# Shaping an antibody against acylphosphatase

A tyrosine on one of the β-strands of acylphosphatase is the landmark of this site. The starting antibody Fv gathers its light chain around that strand, while its heavy chain lies mostly along a neighboring helix. Every structure and every change in binding described here comes from computation, not measurement.

Target sequence: MKRLSALVYGKVQGVFFRRNTELIALKLGLTGYVENLKDGSVKVVAEGEEDKLKDLLVWLHKGPENAIVERVSYDFLQATGEFKTFTKVWSKDAFWL

Starting heavy and light chains: VH: QVQLVQSGAEVKKPGSSVKVSCKASGGTYYSGFSSWVRQAPGQGLEWMGWIGLRQGVTNYAQKFQGRVIITADESSNTAYMELNSLKSEDTAVYYCAKDVFSKPKVLDVLDGHMFQIWGQGTMVTVSS VL: DIVLTQTPLSLPVSLGDQASISCRSSQSQENEFGGTHLHWYLQKPGQSPKLLIYKVSNLASGVPDRFSGSGSGTDFTLKISRVEAEDLGVYFCSQETSGPIYTFGAGTKLELK

Computed backbone of the complex, before any changes:
């Protein structure tokens, strides 16, 4: 069990990137989160089996249909086991009052 | 544990196309990345592109964009590289290479796009 | 594009010598997580390249401990403590950048004097 940490750059916000990452991570049995960052990038932290993490990493290089992924920066770390599921984290683009 | 076996040498005329196959045997083929790398005679290694085998995601080096097509066929455990509009400078040995990680947990080499397993190479000669 | 410059291009040795091969990158190879995706391959005559060292300093499976890798930022080194005949060939450094593009150095030929 490992941790994948990734930053995805390009046209990656406002294109359902977080939603699709969540769906794919859940299908792969991964835990963790996905978050929009202020610089326009998407942050992904995922924990699980190494081959499933590689499948997620491959997909992050493409993203959903309307995304244009220009760069994926990543590394692998020891898992902490801190996550129970995979979630979207609140971002600056979230609606609120 | 995975072995990559490539199709045989080819002689081609300028302006034609070549399609080189890379068949995997002896293990899990469809996790991770598969790349194509070429080497002109007496020269170094040049990355052409990769495919995420399960996802069908491709990325090509800018030099080859528009001329190279990398595909995979899960039913035959085979990846393909097609290079169009061949020129004499495309004469090279073409390698397929893959990042494959063994199970169970003997070594932890899962750390990105690196070429752990290489095919034997396919010589493509482009001459008039 | 990132350029990897290897020195020397040819390294004549006697068996038992220590060997040192340099790879210099045109820009820092450290990513946002502190990781460095710089690797070394060995290609013996008439053979396909083989992974030797990954992520600067990690030996690939089956690589003897006379090999070591080190470096950070833009400067990386592969060392062989005692050269054996099976070590002769061309050594390539490689890197993976965002956008995901692979680059290889031009190679260093380790050969007998």

Numbering runs sequentially along each chain, which makes the landmark the target's Tyr74. Each mutant is built from the current lead, the best design so far, and compared with it.

## The target's strands

Light Pro100 to Gln: keep or toss, binding-wise? Either, as predicted binding is about the same. Proline rests against the target's His61, whereas the longer glutamine lies against its Glu70 and Arg71. One contact seems to stand in for another, and the starting design remains the lead.

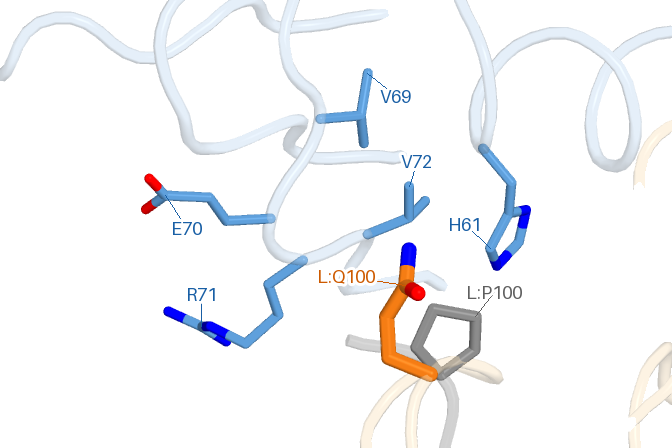
Light Pro100 to Gln near target His61, Glu70 and Arg71, with the old side chain gray, the new one orange and target residues blue. In every panel, a dashed line is a polar contact in that particular model; the text goes by what most predictions agree on, which may be fewer bonds.

Would heavy Asp99 to Tyr, together with light Glu96 to Asp, be a gain or a loss? A predicted loss. Light Glu96 packs against the target's Tyr74 and hydrogen-bonds to it, but aspartate, one carbon shorter, hardly reaches it. Heavy position 99 goes from grazing the target's Lys54 to no stable contact. The lost tyrosine bond is a plausible cause, though the two mutations cannot be separated.

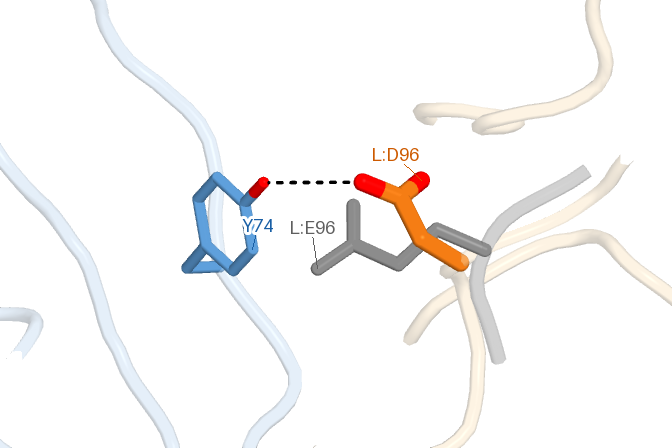
Light Glu96 to Asp beside target Tyr74.

Does light Asn31 to Ile strengthen or weaken the complex? It weakens it, by prediction. The asparagine hydrogen-bonds to the backbone of the target's Tyr74, which isoleucine cannot do with its hydrocarbon side chain. Light Phe33 also loses its contact with the target's Asp75. This stretch of backbone appears to need a well-placed polar partner.

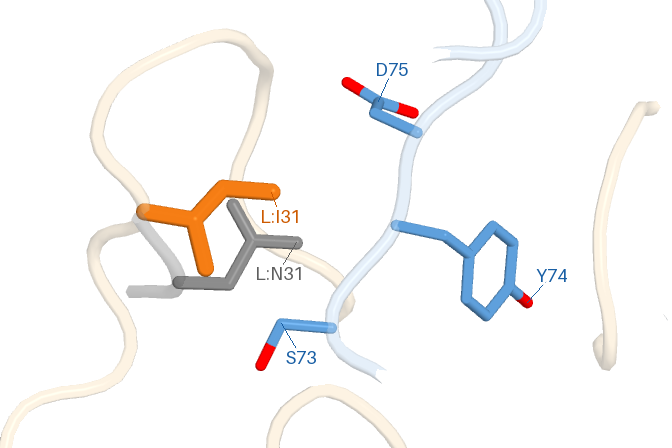
Light Asn31 to Ile beside target Ser73, Tyr74 and Asp75.

Is binding impaired by heavy Leu110 to Gln combined with light Phe33 to Tyr? Yes, severely, in the model. Leucine packs against the target's Glu50 and Phe76, while glutamine only brushes Phe76. Light Phe33 spans two target strands, from Ser5 to Leu7 and from Ser73 to Asp75. Tyrosine keeps most of that and adds a hydrogen bond to the Ala6 backbone, but it loses Ser73, and light Glu96 loses its bond to the target's Tyr74. Fitting in the hydroxyl may disturb the neighbors, although either mutation could be responsible.

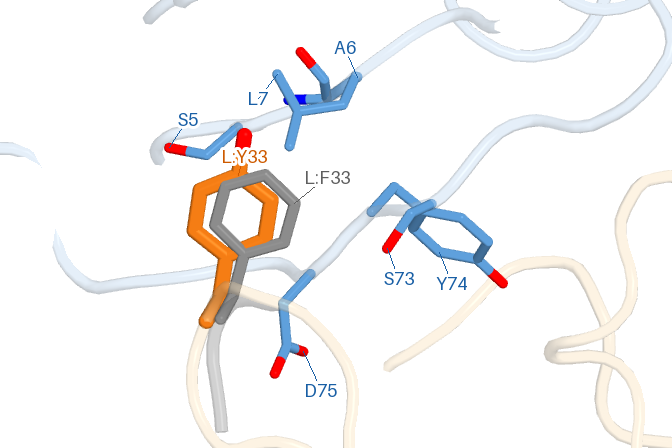
Light Phe33 to Tyr against target Ser5 to Leu7 and Ser73 to Asp75.

## The helix face

Heavy Phe33 to Val plus heavy Gly52 to Ser: keep or toss? Either; predicted binding hardly moves, so the lead stands. The ring covers the target's Leu57, Val58 and His61, and the smaller valine reaches only Val58. Serine, like glycine, just grazes Val58. Heavy Gln55 swaps its hydrogen bond to the target's Asp55 for packing. The large ring seems dispensable here.

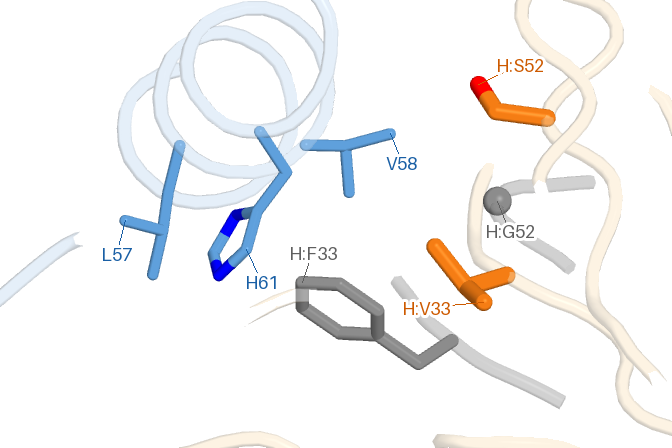
Heavy Phe33 to Val and Gly52 to Ser near target Leu57, Val58 and His61.

Would heavy Phe101 to Glu be a gain or a loss? Neither one, as computed. Phenylalanine leans on the target's Lys54. Glutamate could in principle pair with that lysine, but it makes only slight contact and forms no salt bridge. Elsewhere, light Gly99 gains a backbone hydrogen bond with the target's Val72. The lead is unchanged.

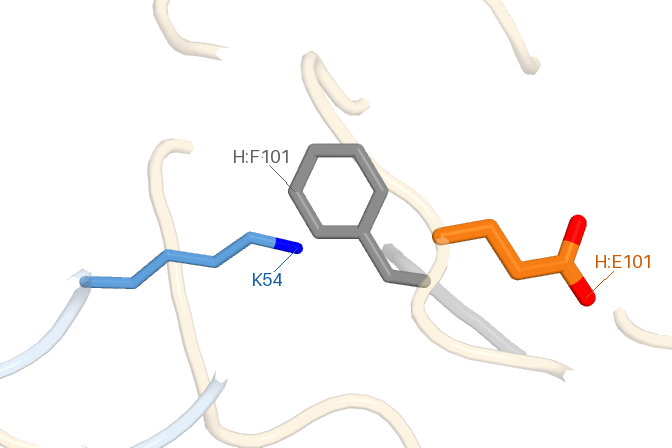
Heavy Phe101 to Glu beside target Lys54.

Do heavy Ser31 to Trp and heavy Leu110 to Lys strengthen or weaken the complex? They are predicted to do neither, and are not adopted. Tryptophan packs against the target's Asp51 and Asp55, which serine scarcely meets. Lysine gives up leucine's contacts with the target's Glu50 and Phe76. The effects may cancel, or both may be small.

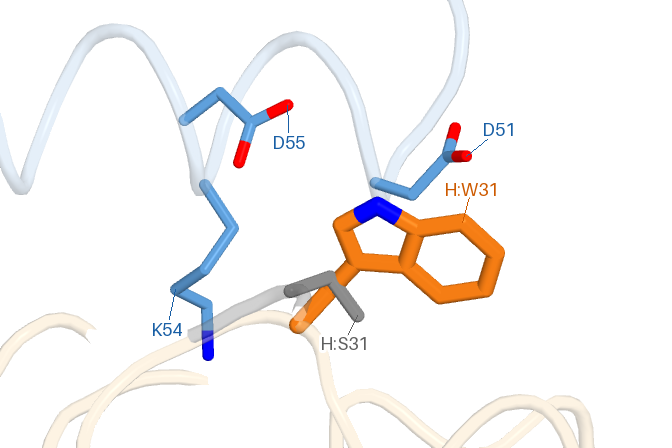
Heavy Ser31 to Trp near target Asp51, Lys54 and Asp55.

## From Arg71 to Phe76 on the target

Is binding impaired by light Asn31 to His with light Ser98 to Gly? Yes, according to the prediction. Histidine hydrogen-bonds to the target's Ser73 instead of the Tyr74 backbone. Glycine trades serine's packing on the target's Arg71 for a backbone bond with Val72. The pair cannot be untangled, but both replacements of light Asn31 lose the same bond and fare worse, which suggests that polarity alone is not enough.

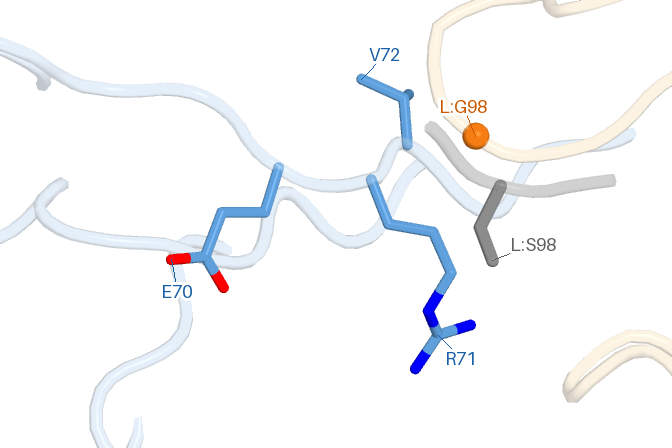
Light Ser98 to Gly near target Glu70, Arg71 and Val72.

Heavy Asp111 to Ile and light His37 to Phe: keep or toss? Either, since modelled binding is about level, and the lead stays. Isoleucine removes a negative charge close to the target's Asp75 and only skims Phe76. Phenylalanine loses histidine's hydrogen bond to the target's Tyr74 backbone but packs against Tyr74 and Asp75. Relief of repulsion or the added packing might offset the missing bond.

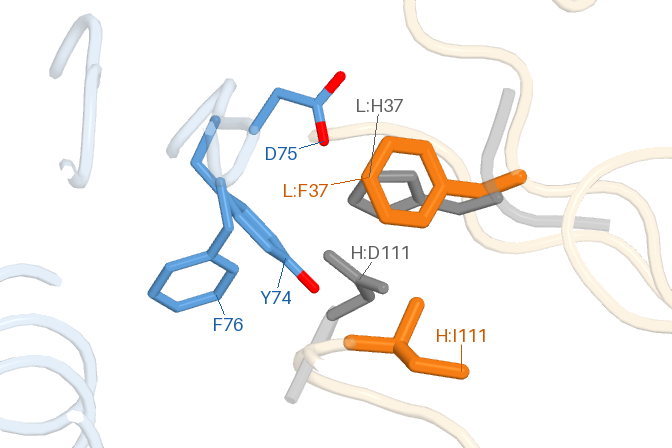
Heavy Asp111 to Ile and light His37 to Phe near target Tyr74, Asp75 and Phe76.

## The heavy-chain loops

Would heavy Val100 to Pro with heavy Phe101 to Gln be a gain or a loss? A predicted gain, and this mutant becomes the current lead. Valine only grazes the target's Lys54, but with proline there the backbone hydrogen-bonds to it. Glutamine gives up the ring's contact with that lysine. Further along CDR-H3, heavy Ser102 now hydrogen-bonds to the target's Asp51, and heavy Lys105 forms a salt bridge with Glu50, though it also nears the like-charged Lys2. Proline restricts the backbone and may settle the loop against the helix, but neither mutation is tested alone.

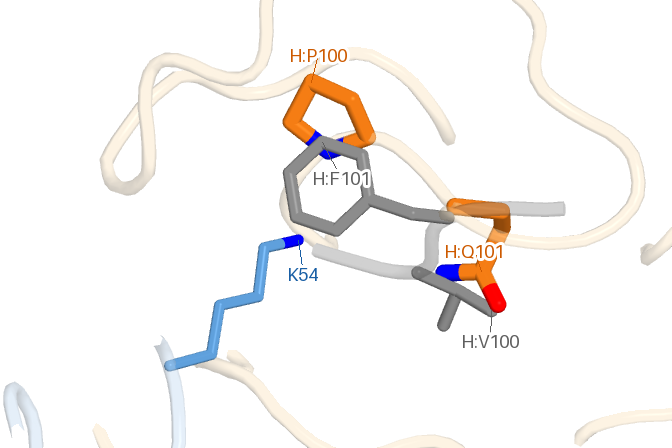
Heavy Val100 to Pro and Phe101 to Gln beside target Lys54.

Does heavy Phe33 to Leu strengthen or weaken the complex? Neither, in the model, so phenylalanine stays. Leucine gives up the target's Leu57 and His61 and barely meets Val58. Heavy His113 moves against Leu57, perhaps compensating. As with valine, a smaller hydrophobic residue seems tolerated.

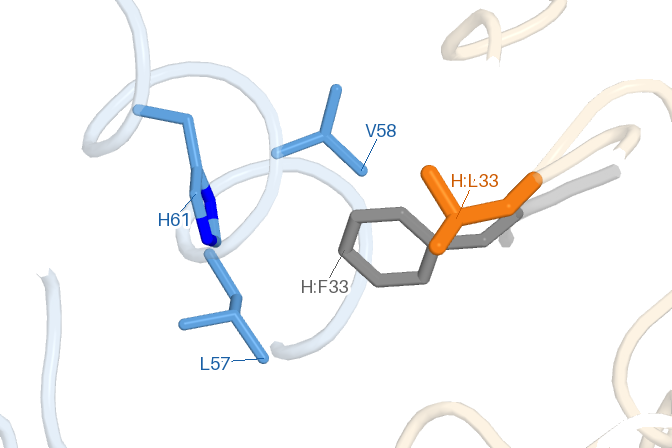
Heavy Phe33 to Leu near target Leu57, Val58 and His61.

Is binding impaired by heavy Asp111 to Glu? No, it is predicted to be preserved, and the lead is unchanged. In the current lead, the aspartate lightly touches the target's Tyr74 and Phe76. The longer glutamate brings its charge near the target's Asp75 at no evident cost, so repulsion here is probably mild.

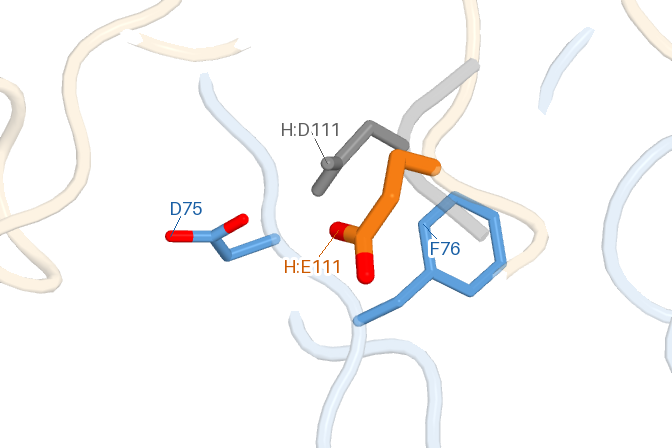
Heavy Asp111 to Glu near target Asp75 and Phe76.

Heavy Gln55 to Leu: keep or toss? Toss; predicted binding worsens. Glutamine hydrogen-bonds to the target's Asp55 and packs against Val58, while leucine abandons both for Trp59. Heavy Gly32 gains a backbone bond to the target's Asp55, but heavy Phe33 leaves His61 and heavy Lys105 loses its salt bridge to Glu50. An earlier mutant lost the glutamine's bond without penalty, so the wider shift may be what matters.

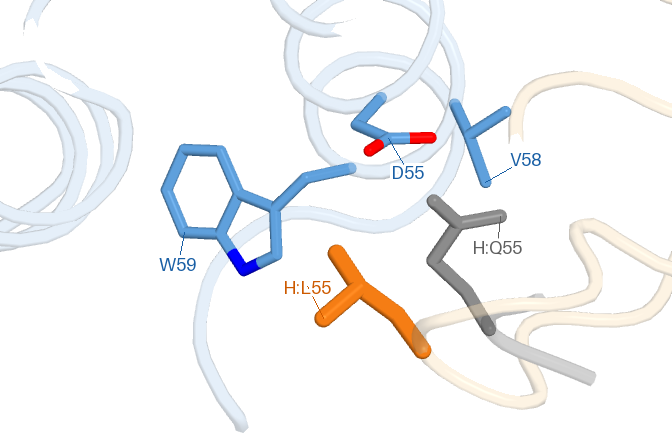
Heavy Gln55 to Leu near target Asp55, Val58 and Trp59.

## The light-chain loops

Would light Phe33 to Leu plus light His37 to Leu be a gain or a loss? A loss, as computed. Leucine at 33 still meets the target's Ser5 to Leu7 and Tyr74, but no longer Ser73 or Asp75. Leucine at 37 packs against Tyr74 without histidine's bond to its backbone. Heavy Ser102 and Lys105 also lose their links to the target's Asp51 and Glu50. Flat rings may suit these strands better, though the blame cannot be divided.

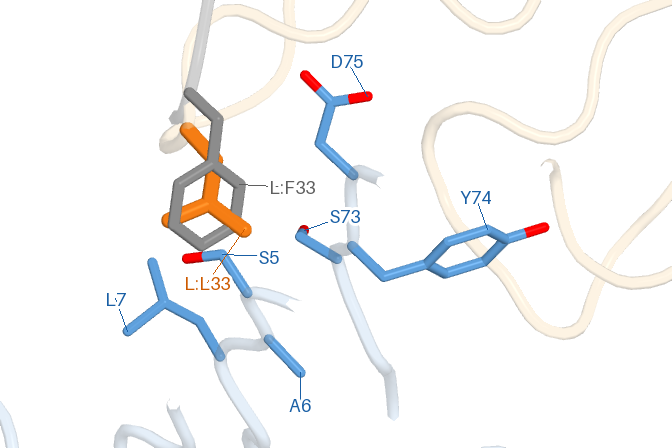
Light Phe33 to Leu against target Ser5 to Leu7 and Ser73 to Asp75.

Does light Gly99 to Ser strengthen or weaken the complex? It is predicted to strengthen it, and this mutant takes over as the current lead. Glycine only skims the target's Arg71 and Val72. Serine hydrogen-bonds to the target's His61 and pairs backbone to backbone with Val72, while heavy Lys105 is no longer close to the target's Lys2. A small polar residue seems well suited to bridging helix and strand.

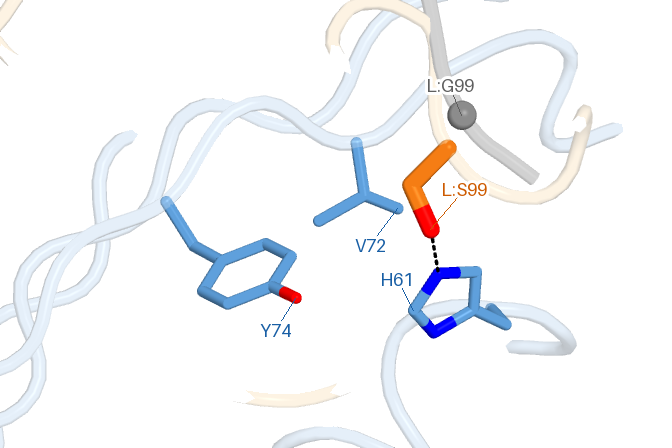
Light Gly99 to Ser near target His61, Val72 and Tyr74.

Is binding impaired by heavy Ser34 to Phe together with light Ser99 to Gly? No, the model has it roughly preserved, and the lead stays. Glycine forfeits both of serine's bonds, to the target's His61 and Val72. Heavy position 34 makes no lasting contact either way, but heavy Tyr29 now packs against the target's Asp51 and hydrogen-bonds to Lys52 and Asp55. An indirect shift of CDR-H1 may make up the difference.

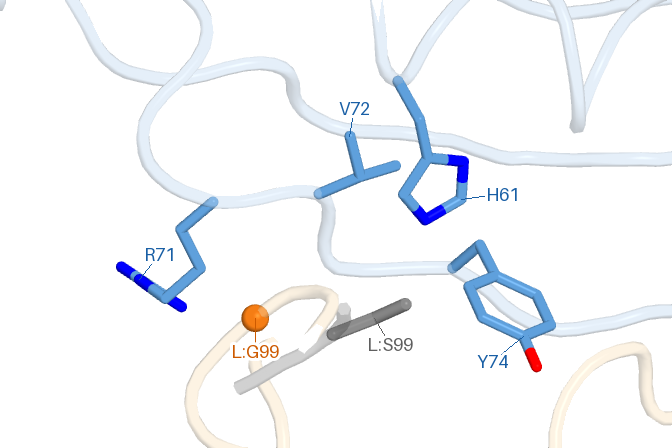
Light Ser99 to Gly near target His61, Arg71, Val72 and Tyr74.

Heavy Leu107 to Ile and light Ser98 to Arg: keep or toss? Either; predicted binding is much the same, and neither is carried forward. Heavy position 107 has no stable target contact before or after. Arginine packs against the target's Arg71 as serine does, but puts two positive charges together. The contacts do not explain why this goes unpenalized.

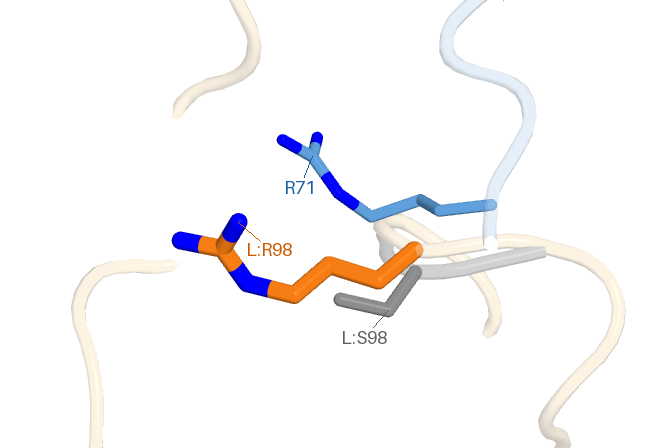
Light Ser98 to Arg beside target Arg71.

## What the target asks of a binder

The best design carries heavy Val100 to Pro, heavy Phe101 to Gln and light Gly99 to Ser. It is predicted to bind better than the start, with a confidently modelled interface.

Final heavy and light chains: VH: QVQLVQSGAEVKKPGSSVKVSCKASGGTYYSGFSSWVRQAPGQGLEWMGWIGLRQGVTNYAQKFQGRVIITADESSNTAYMELNSLKSEDTAVYYCAKDPQSKPKVLDVLDGHMFQIWGQGTMVTVSS VL: DIVLTQTPLSLPVSLGDQASISCRSSQSQENEFGGTHLHWYLQKPGQSPKLLIYKVSNLASGVPDRFSGSGSGTDFTLKISRVEAEDLGVYFCSQETSSPIYTFGAGTKLELK

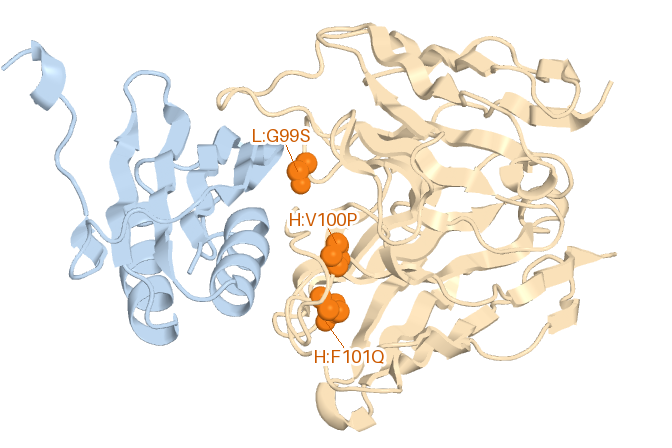
The final complex, with the target pale blue, the binder pale orange and side chains that differ from the start as orange spheres.

On the strands, the predictions favor precise partners for the target's Tyr74: asparagine at light 31 for its backbone, glutamate at light 96 for its side chain, and phenylalanine at light 33 lying across it and the adjacent strand. Light Glu32, never varied, adds a salt bridge to the target's Arg71. Serine at light 99 is favored for linking the target's His61 and Val72.

On the helix, they favor glutamine at heavy 55, meeting the target's Asp55 and Val58, and the heavy Pro100 and Gln101 pair, with which CDR-H3 hydrogen-bonds to the target's Lys54 and Asp51. Heavy positions 33 and 111 and light 100 appear more forgiving.

The predictions argue against hydrophobic replacements for light Asn31 or heavy Gln55. On the evidence of paired mutations only, they also discourage shortening light Glu96 or exchanging light Phe33 for tyrosine or leucine.